# Designing a nanobody against a PqqD family protein

The starting design is a 120-residue nanobody that meets a gammaproteobacterial PqqD family protein mainly through CDR2 and CDR3. All structures here are models, so every effect on binding is a prediction rather than a measurement.

Target sequence: MNHLQSIIGRATQVCYTQIAHDEIVILNPIDENFYHLNESAVDLWLSLETPKTVLELAQVLAKKYAGHAKLYQQDVIDWIDDTKQKGILITMENVNATTHA

Starting nanobody: QVQLQESGGGLVQPGGSLRLSCTASESIFRFSLMGWYRQISGKERELVARISIKGDLTDYSDSVKGRFTITRDNTKNTVYLQMNSLKRGDTAVYYCNALPPVTSNTNSIWGQGTQVTVSS

This is the structural model for those sequences.
């Protein structure tokens, strides 16, 4: 389950090769599968060089492709769910629970 | 092969109006966010407007807000850009763009462009 404030990151053991500006291939060494990303998925993947919230990912698409982040929110959620199932993204836990008194 | 077909460009005086149209195949149009970009001579292509798949959400660049309106007719697989209060700075080639879902295997698709010239 991904909420707008959930923090998303790349799985630490995957590697990728960018073979064109709009094409990335990711290897998940656990299942030994290669995953190809389309143009907009490449945008999201590259932005995840640093972890981002679901809302921030929708804003990445909104900035590049125009429109309010709301246009892209469900598409991003669907992508995150699909891509987590493949083991190449993770939801990062416990960041908010220990940072404040 | 032409997957998006723009039309409606032309010469218009400042303050005038034009309506651009872009027709796509159903397989492209039905599942894509549709949009308009423009390229002003000597500049990079810039975003003008975007519309959601259902047509219920829109957004515009600051330079066109209040003057341009994007709509889509899903029964005709056509997206429109109504351009009112045109200025000389709106002179550009306007490109239709289809942006499929992030989960799909399909990249965005571009039309060939239609020229809009605003000149007295």
């Amino acid at each position: 389950m991904n909420h707008l404030q959930s923090i998303i990151g790349r799985a630490t053991q995957v590697c990728y090769t960018q073979i064109a500006h709009d094409e990335i291939v990711i290897l998940n060494p656990i299942d030994e599968n290669f995953y190809h990303l389309n143009e907009s998925a490449v945008d999201l993947w590259l932005s995840l060089e640093t972890p981002k919230t679901v809302l921030e990912l929708a804003q990445v698409l909104a900035k590049k492709y125009a429109g309010h982040a709301k246009l892209y929110q469900q598409d991003v959620i669907d992508w995150i769910d699909d891509t987590k199932q493949k083991g190449i993204l993770i939801t990062m836990e416990n960041v908010n629970a220990t940072t404040h008194a | 092969q032409v997957q998006l077909q723009e039309s409606g460009g032309g010469l218009v005086q400042p303050g005038g109006s034009l309506r651009l149209s872009c027709t796509a195949s159903e397989s492209i149009f039905r599942f894509s966010l549709m949009g308009w970009y423009r390229q002003i001579s000597g500049k990079e292509r810039e975003l003008v407007a975007r519309i959601s798949i259902k047509g219920d959400l829109t957004d515009y660049s600051d330079s066109v807000k209040g003057r341009f309106t994007i709509t889509r007719d899903n029964t005709k697989n056509t997206v429109y850009l109504q351009m009112n209060s045109l200025k000389r700075g709106d002179t550009a080639v306007y490109y239709c763009n289809a942006l499929p879902p992030v989960t799909s295997n399909t990249n965005s698709i571009w039309g060939q462009g239609t020229q809009v010239t605003v000149s007295s």

Numbering runs sequentially along each chain, without an antibody scheme. The binder's CDR3 runs past target Asn38 and Glu39, forming hydrogen bonds largely through its backbone, and sets Val102 between the helices carrying target Ser40 and Trp79. CDR2, with Leu33 of CDR1 and framework Leu47, covers the target stretch from Tyr65 to Tyr72.

## 1. Candidate S104E/N105T

In CDR3, Ser104 hydrogen-bonds to target Asn38 through both backbone and side chain, while Asn105 only grazes it. Compared with the starting design, S104E/N105T produces looser predicted binding.

The candidate has no reliable pose. Glutamate may be too long to reproduce serine's close hydrogen bond, though either swap could be responsible.

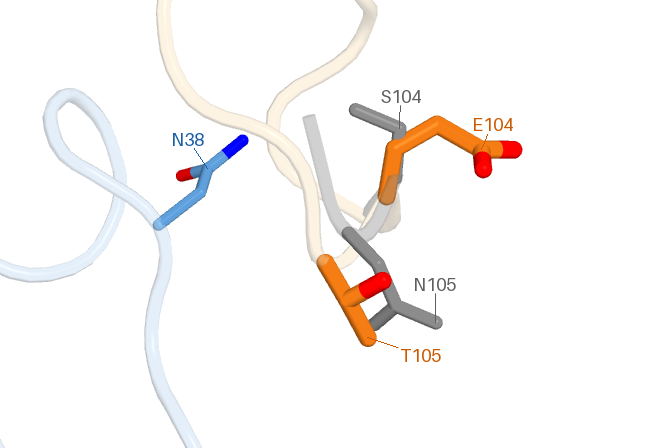
S104E/N105T beside target Asn38, with old side chains in gray, new ones in orange and target residues in blue. Here and below, any dashes link polar atoms that lie close in one sampled model; the description keeps to bonds found in a majority of the models.

## 2. Candidate L57F/V102Y

Leu57 of CDR2 rests against target Lys70. Val102 contacts target Ser40, Ala41, Leu44, Asp75 and Trp79, and its backbone bonds to Asp75. L57F/V102Y versus the starting design: much weaker in the prediction.

No dependable placement emerges. Both swaps add rings, and tyrosine plausibly overfills the hollow that valine occupies.

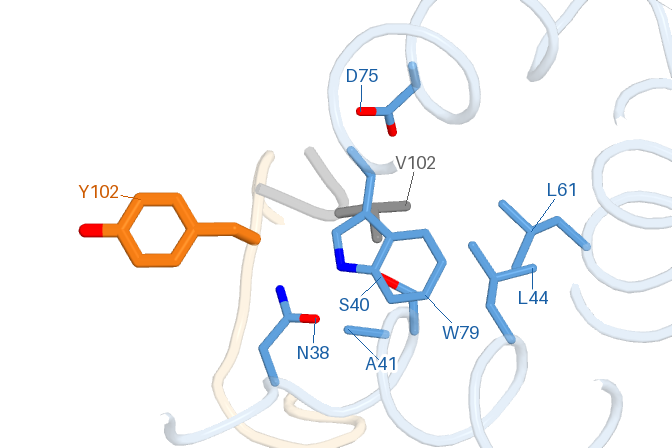
V102Y laid onto the earlier pose, among target Ser40, Ala41, Leu44, Asp75 and Trp79.

## 3. Candidate L57I/P100V

Leu57 lies on target Lys70, and Pro100 of CDR3 brushes target Ser40 and Asp75. With L57I/P100V included, the binder is expected to fall far short of the starting design.

Its position on the target is uncertain. Since isoleucine is a mild change, the likelier cause is losing a proline that stiffens CDR3, but the swaps are not separated.

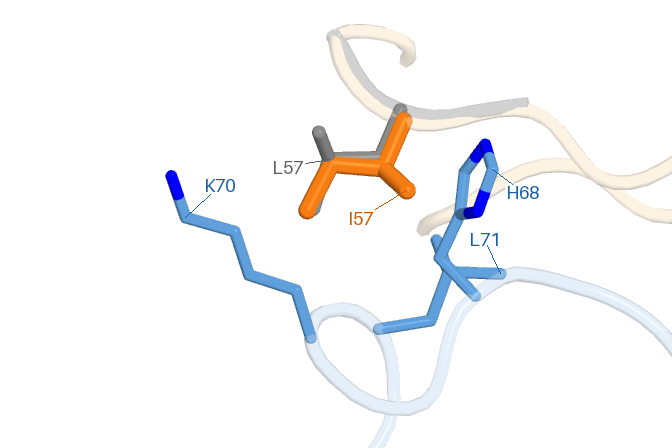
L57I laid onto the earlier pose, near target His68, Lys70 and Leu71.

## 4. Candidate I51S/D59E

In CDR2, Ile51 has no lasting target contact, while Asp59 sits against target Gly67 and His68. Relative to the starting design, I51S/D59E gives looser computed binding.

The model settles on no clear pose. Position 51 usually faces a nanobody's core, so serine might loosen CDR2 from within; the longer acid at 59 may also fit poorly.

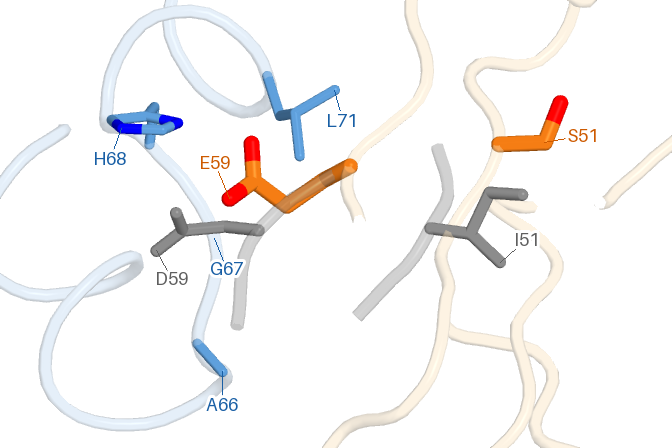
I51S/D59E near target Ala66, Gly67, His68 and Leu71.

## 5. Candidate N105L/S108M

In CDR3, Asn105 skims target Asn38, and Ser108 bonds to target Glu39 through backbone and side chain. N105L/S108M versus the starting design: stronger, as modeled.

Met108 packs against target Tyr65, Leu105 lightly touches target His36 and Asn38, and binder Arg50 gains contact with target Tyr72. A flexible, nonpolar side chain on an aromatic ring may be worth more than serine's hydrogen bond. Both swaps carry forward in the best design so far.

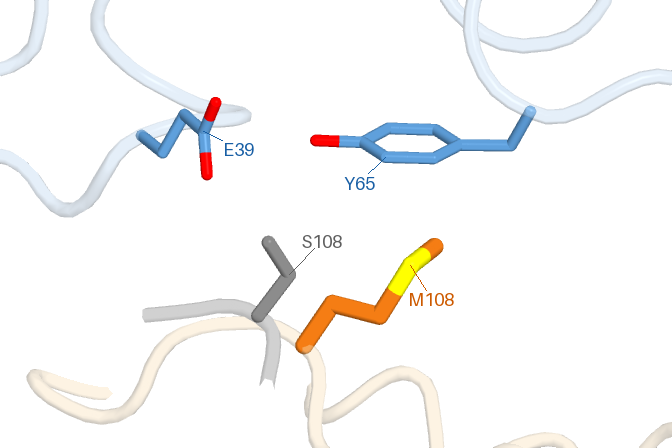
S108M beside target Glu39 and Tyr65.

## 6. Candidate R50M/T103M

Arg50 of CDR2 lies against target Leu71 and Tyr72, hydrogen-bonding to the latter. Thr103 of CDR3 touches target Trp79. With R50M/T103M, the binder is predicted to underperform the best design so far.

Met50 keeps only Leu71, while Met103 spreads over target Asp78, Trp79 and Asp82. The Val102 backbone gains a bond to target Asn38, but Ser104 loses one. The extra packing apparently cannot replace the lost polar contacts.

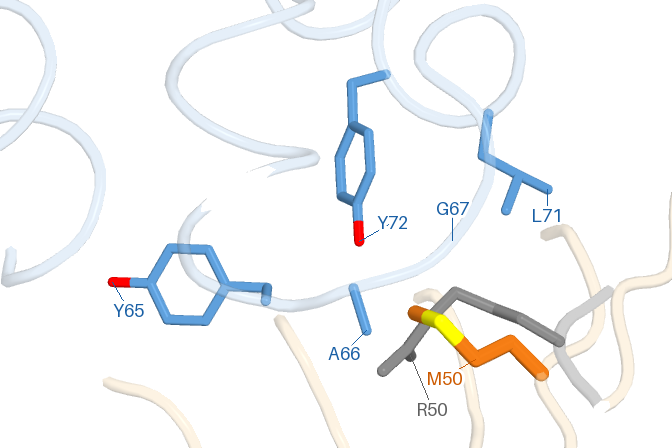
R50M beside target Tyr65, Leu71 and Tyr72.

## 7. Candidate L57E/D59N

Leu57 contacts target Lys70; Asp59 lies along target Gly67 and His68 and bonds to the His68 backbone. Compared with the best design so far, L57E/D59N produces far looser predicted binding.

No trustworthy pose results. An acid near lysine looks attractive, but leucine may serve by covering the lysine's hydrocarbon stem, which glutamate does poorly. The effect of Asn59 cannot be separated.

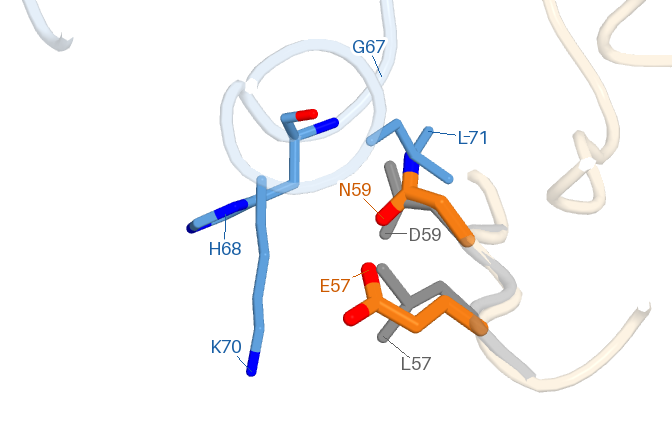
L57E/D59N laid onto the earlier pose, near target Gly67, His68, Lys70 and Leu71.

## 8. Candidate R50N/T106D

Arg50 engages target Leu71 and Tyr72, and the Thr106 backbone in CDR3 bonds to target Asn38. R50N/T106D versus the best design so far: much weaker in the model.

The complex cannot be placed with confidence. Asparagine probably lacks arginine's reach, and Asp106 may bring unwelcome charge near target Glu39.

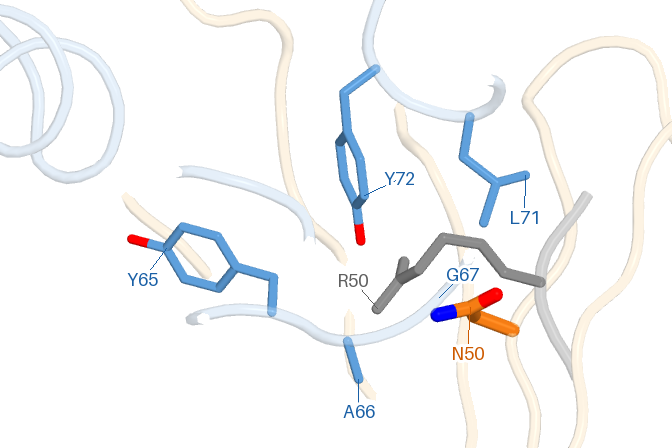
R50N near target Tyr65, Leu71 and Tyr72.

## 9. Candidate D59S/L105Y

Asp59 touches target Gly67 and His68, and Leu105 grazes target His36 and Asn38. As long as D59S/L105Y is included, the binder is expected to trail the best design so far.

Ser59 keeps Gly67 and the bond to the His68 backbone but stops packing against His68. Tyr105 adds only a glancing touch on target Lys86, and Ser104 loses a bond to Asn38. Thinner coverage of the His68 loop and a disturbed CDR3 could both contribute.

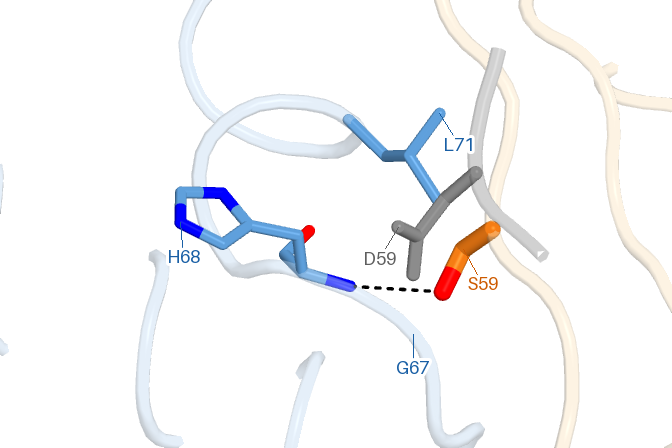
D59S beside target Gly67, His68 and Leu71.

## 10. Candidate R50I/P101H

Arg50 contacts target Leu71 and Tyr72, while the Pro101 backbone in CDR3 bonds to target Asn38. Set against the best design so far, R50I/P101H gives much looser computed binding.

Ile50 only skims the Tyr65 to Tyr72 stretch. His101 keeps the backbone bond, touches target Asp75 and hydrogen-bonds to target Asp78. However, Val102 loses target Ala41, Leu44 and its bond to Asp75, suggesting that the new contacts come at the cost of unseating it.

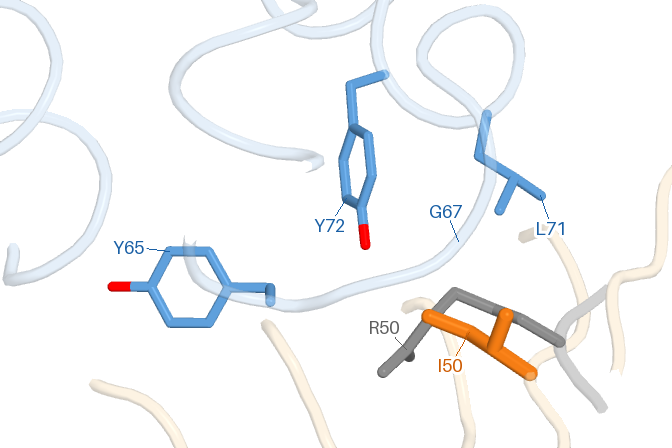
R50I near target Tyr65, Gly67, Leu71 and Tyr72.

## 11. Candidate L57R/L99Q

Leu57 rests on target Lys70, and Leu99 of CDR3 on target Tyr65 and Tyr72. L57R/L99Q versus the best design so far: weaker, by prediction.

The binder adopts a different pose, with Arg57 forming a salt bridge to target Asp22 and the Gln99 backbone bonding to target Asn38. Making both nonpolar contacts polar probably destabilizes the original arrangement.

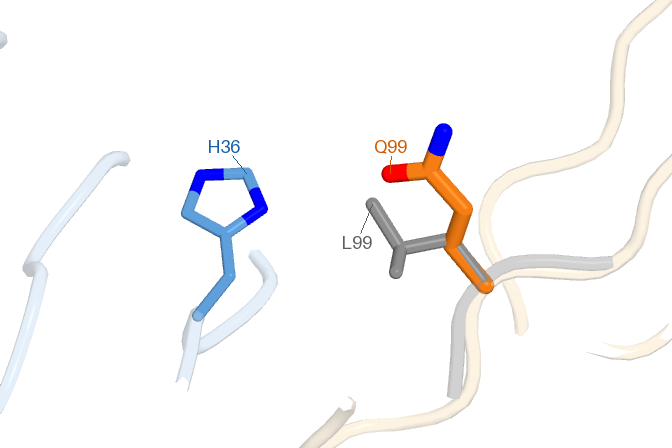
L99Q near target His36, with the old binder laid onto the new pose.

## 12. Candidate G55S/L99F

Gly55 of CDR2 makes no regular target contact, and Leu99 lies against target Tyr65 and Tyr72. With G55S/L99F included, the binder is predicted to outbind the best design so far.

Phe99 keeps both tyrosines and adds target Ser40, while Ser55 stays off the target. Binder Leu33 gains target Leu71, although Arg50 stops packing on Leu71 and Tyr72, and Val102 leaves target Leu44. A ring that fills the space beside the tyrosines is the likelier source of the gain. Both swaps are kept.

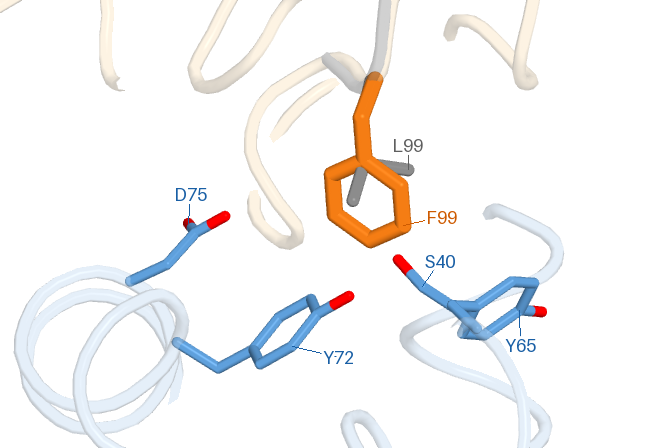
L99F among target Ser40, Tyr65, Tyr72 and Asp75.

## 13. Candidate F99E/V102L

Phe99 contacts target Ser40, Tyr65 and Tyr72; Val102 sits among target Ser40, Ala41, Asp75 and Trp79. Compared with the best design so far, F99E/V102L produces far looser modeled binding.

No convincing pose remains. Burying an acid against aromatic rings is likely costly, and even leucine may be too large at 102.

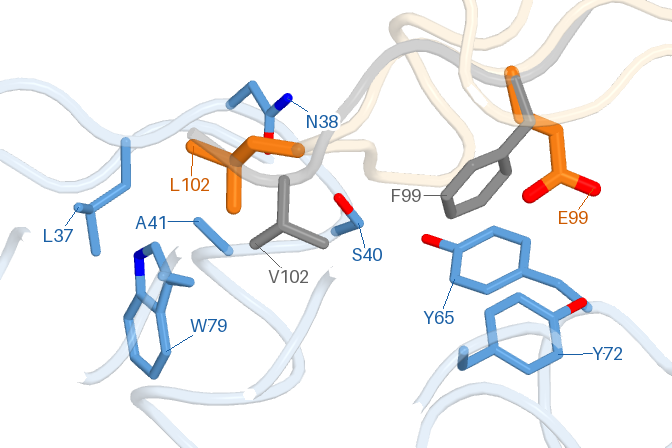
F99E/V102L laid onto the earlier pose, near target Ser40, Ala41, Tyr65, Tyr72 and Trp79.

## 14. Candidate V102H/M108L

Val102 occupies its hollow beside target Trp79. Met108 touches target Glu39 and Tyr65, with a backbone bond to Glu39. V102H/M108L versus the best design so far: much weaker, as computed.

The placement is again unreliable. Histidine, like tyrosine and leucine, is larger than valine, which points to a size limit, although each came with another swap.

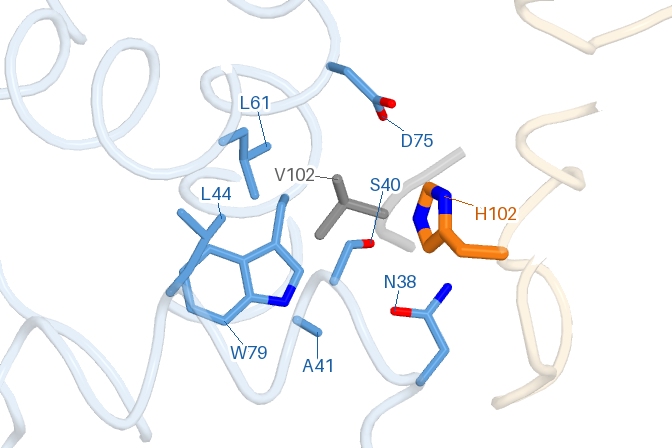
V102H laid onto the earlier pose, among target Ser40, Ala41, Leu44, Asp75 and Trp79.

## 15. Candidate S32G/S104G

Ser32 of CDR1 brushes target Asp75, and the Ser104 backbone bonds to target Asn38. Carrying S32G/S104G, the binder is expected to lag far behind the best design so far.

Gly32 loses its contact, Gly104 keeps the bond, and Arg50 regains target Leu71. These small shifts do not explain the drop; glycine may make the loops too flexible.

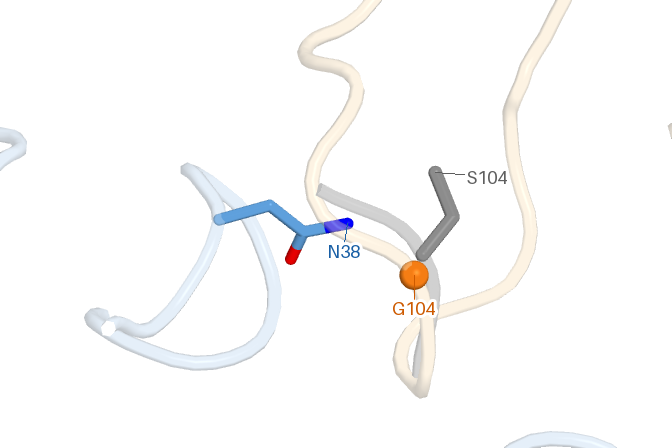
S104G beside target Asn38.

## 16. Candidate S32R/L33V

In CDR1, Ser32 grazes target Asp75, and Leu33 lies against target Leu71 and Tyr72. Relative to the best design so far, S32R/L33V gives much looser predicted binding.

Arg32 forms salt bridges with target Asp75 and Asp78, and binder Asn107 bonds to target Asp22. Yet Val33 scarcely reaches Leu71, and binder Asp59 loses it. Charge pairs, which compete with water, apparently cannot offset the missing nonpolar packing.

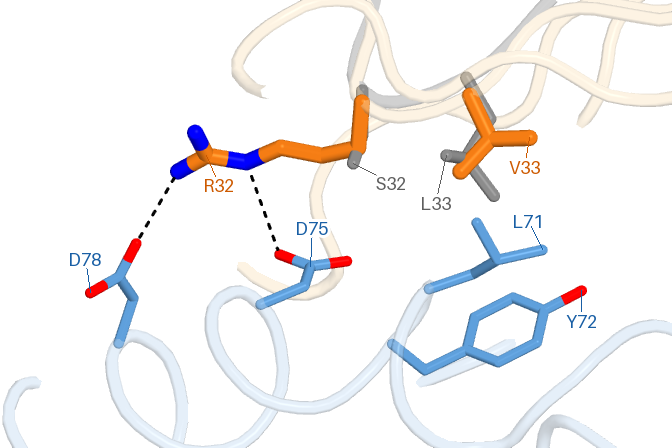
S32R/L33V beside target Leu71, Tyr72, Asp75 and Asp78.

## 17. Candidate T103F/T106L

Thr103 now touches target Asp78, Trp79 and Asp82, and the Thr106 backbone bonds to target Asn38. T103F/T106L versus the best design so far: far weaker in the prediction.

Phe103 loses Asp82, and binder Leu105 leaves target His36. Leu106 keeps its bond to Asn38, and Val102 gains one. The contacts only partly explain the loss, but a nonpolar ring may be ill suited to an acidic rim.

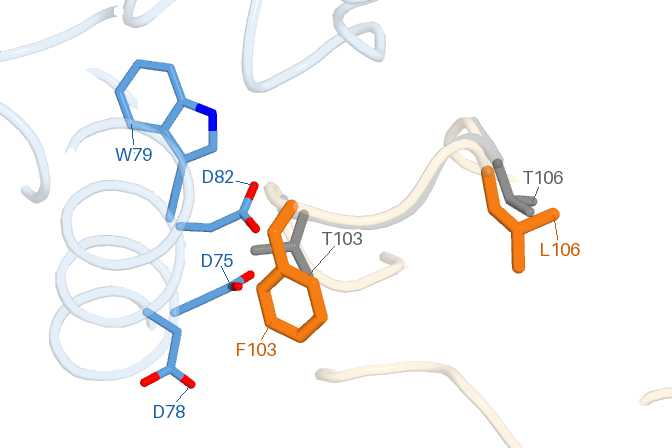
T103F/T106L with target Asp75, Asp78, Trp79 and Asp82.

## 18. Candidate P101G/M108S

The Pro101 backbone bonds to target Asn38, while Met108 contacts target Glu39 and Tyr65. With P101G/M108S included, the binder is predicted to fall well below the best design so far.

Gly101 keeps the backbone bond, Ser108 restores its side-chain bond to Glu39, and Val102 regains target Leu44. Both position 108 and Phe99 lose Tyr65, however. Uncovering that ring and relaxing CDR3 probably both hurt.

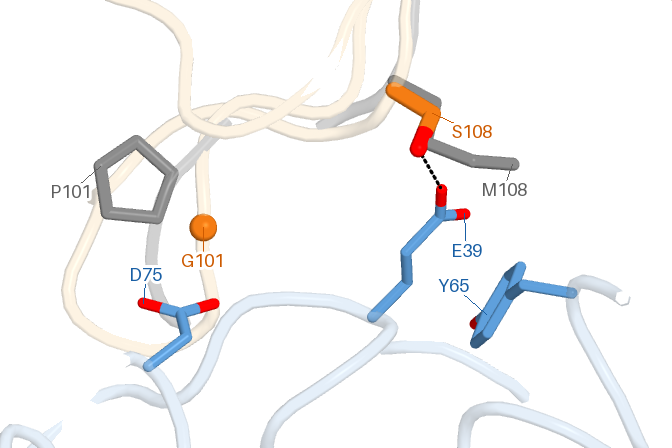
P101G/M108S near target Glu39, Tyr65 and Asp75.

## 19. Candidate D59Y/T103N

Asp59 touches target Gly67 and Leu71 and bonds to the target's His68 backbone. Thr103 contacts target Asp78, Trp79 and Asp82. Compared with the best design so far, D59Y/T103N produces tighter predicted binding.

Tyr59 gives up the bond but covers Gly67, His68 and Leu71. Asn103 leaves Asp78, keeps Trp79 and hydrogen-bonds to Asp82, while Ser104 regains its side-chain bond to target Asn38. A broad ring on the loop and a donor at the acidic rim may each help. Both swaps are kept.

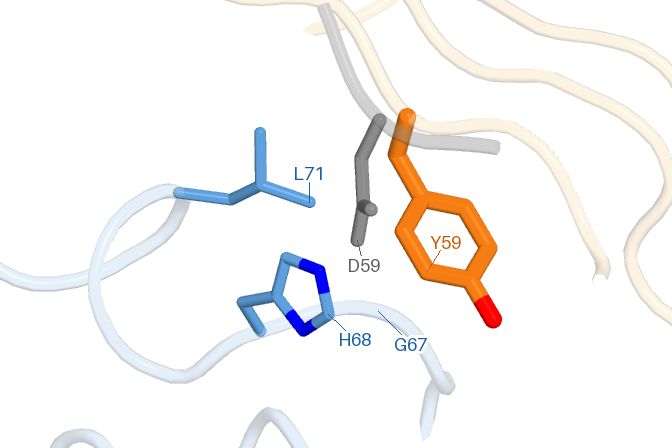
D59Y beside target Gly67, His68 and Leu71.

## The resulting design

Candidate 19 is the best overall, carrying G55S/D59Y/L99F/T103N/N105L/S108M. Its modeled interface is confident, and it is predicted to bind far better than the starting design.

Final nanobody: QVQLQESGGGLVQPGGSLRLSCTASESIFRFSLMGWYRQISGKERELVARISIKSDLTYYSDSVKGRFTITRDNTKNTVYLQMNSLKRGDTAVYYCNAFPPVNSLTNMIWGQGTQVTVSS

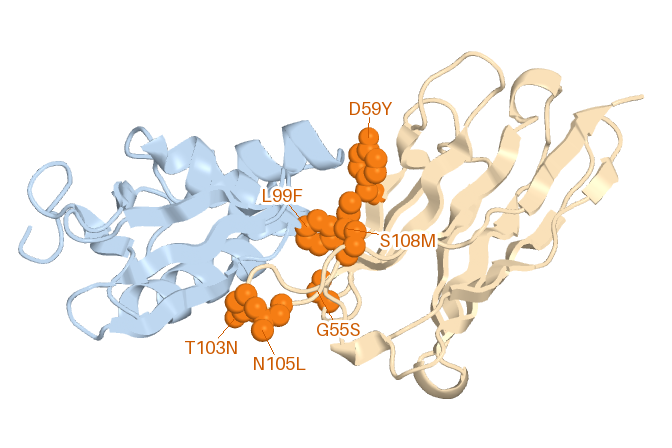
The final complex, with the target in pale blue, the binder in pale orange and side chains that differ from the start as orange spheres.

## What this target wants from a binder

Because the swaps came in pairs, preferences at single positions are inferences. The predictions favor broad nonpolar cover of the target's Tyr65 to Tyr72 stretch by binder Leu33, Leu57, Tyr59, Phe99 and Met108. They also favor the long, polar Arg50, which bonds to target Tyr72 and the Tyr65 backbone.

In CDR3, they favor prolines at 100 and 101, a compact valine at 102 between the target's helices, and a hydrogen-bond donor such as asparagine at 103 facing target Asp82. Serine at 104 and the loop's backbone hold target Asn38.

They disfavor larger side chains at 102, polar ones at 57 or 99, bulky nonpolar ones at 103, replacing Arg50 and adding glycine to the contact loops. New salt bridges or hydrogen bonds are not expected to help when the packing around them is lost.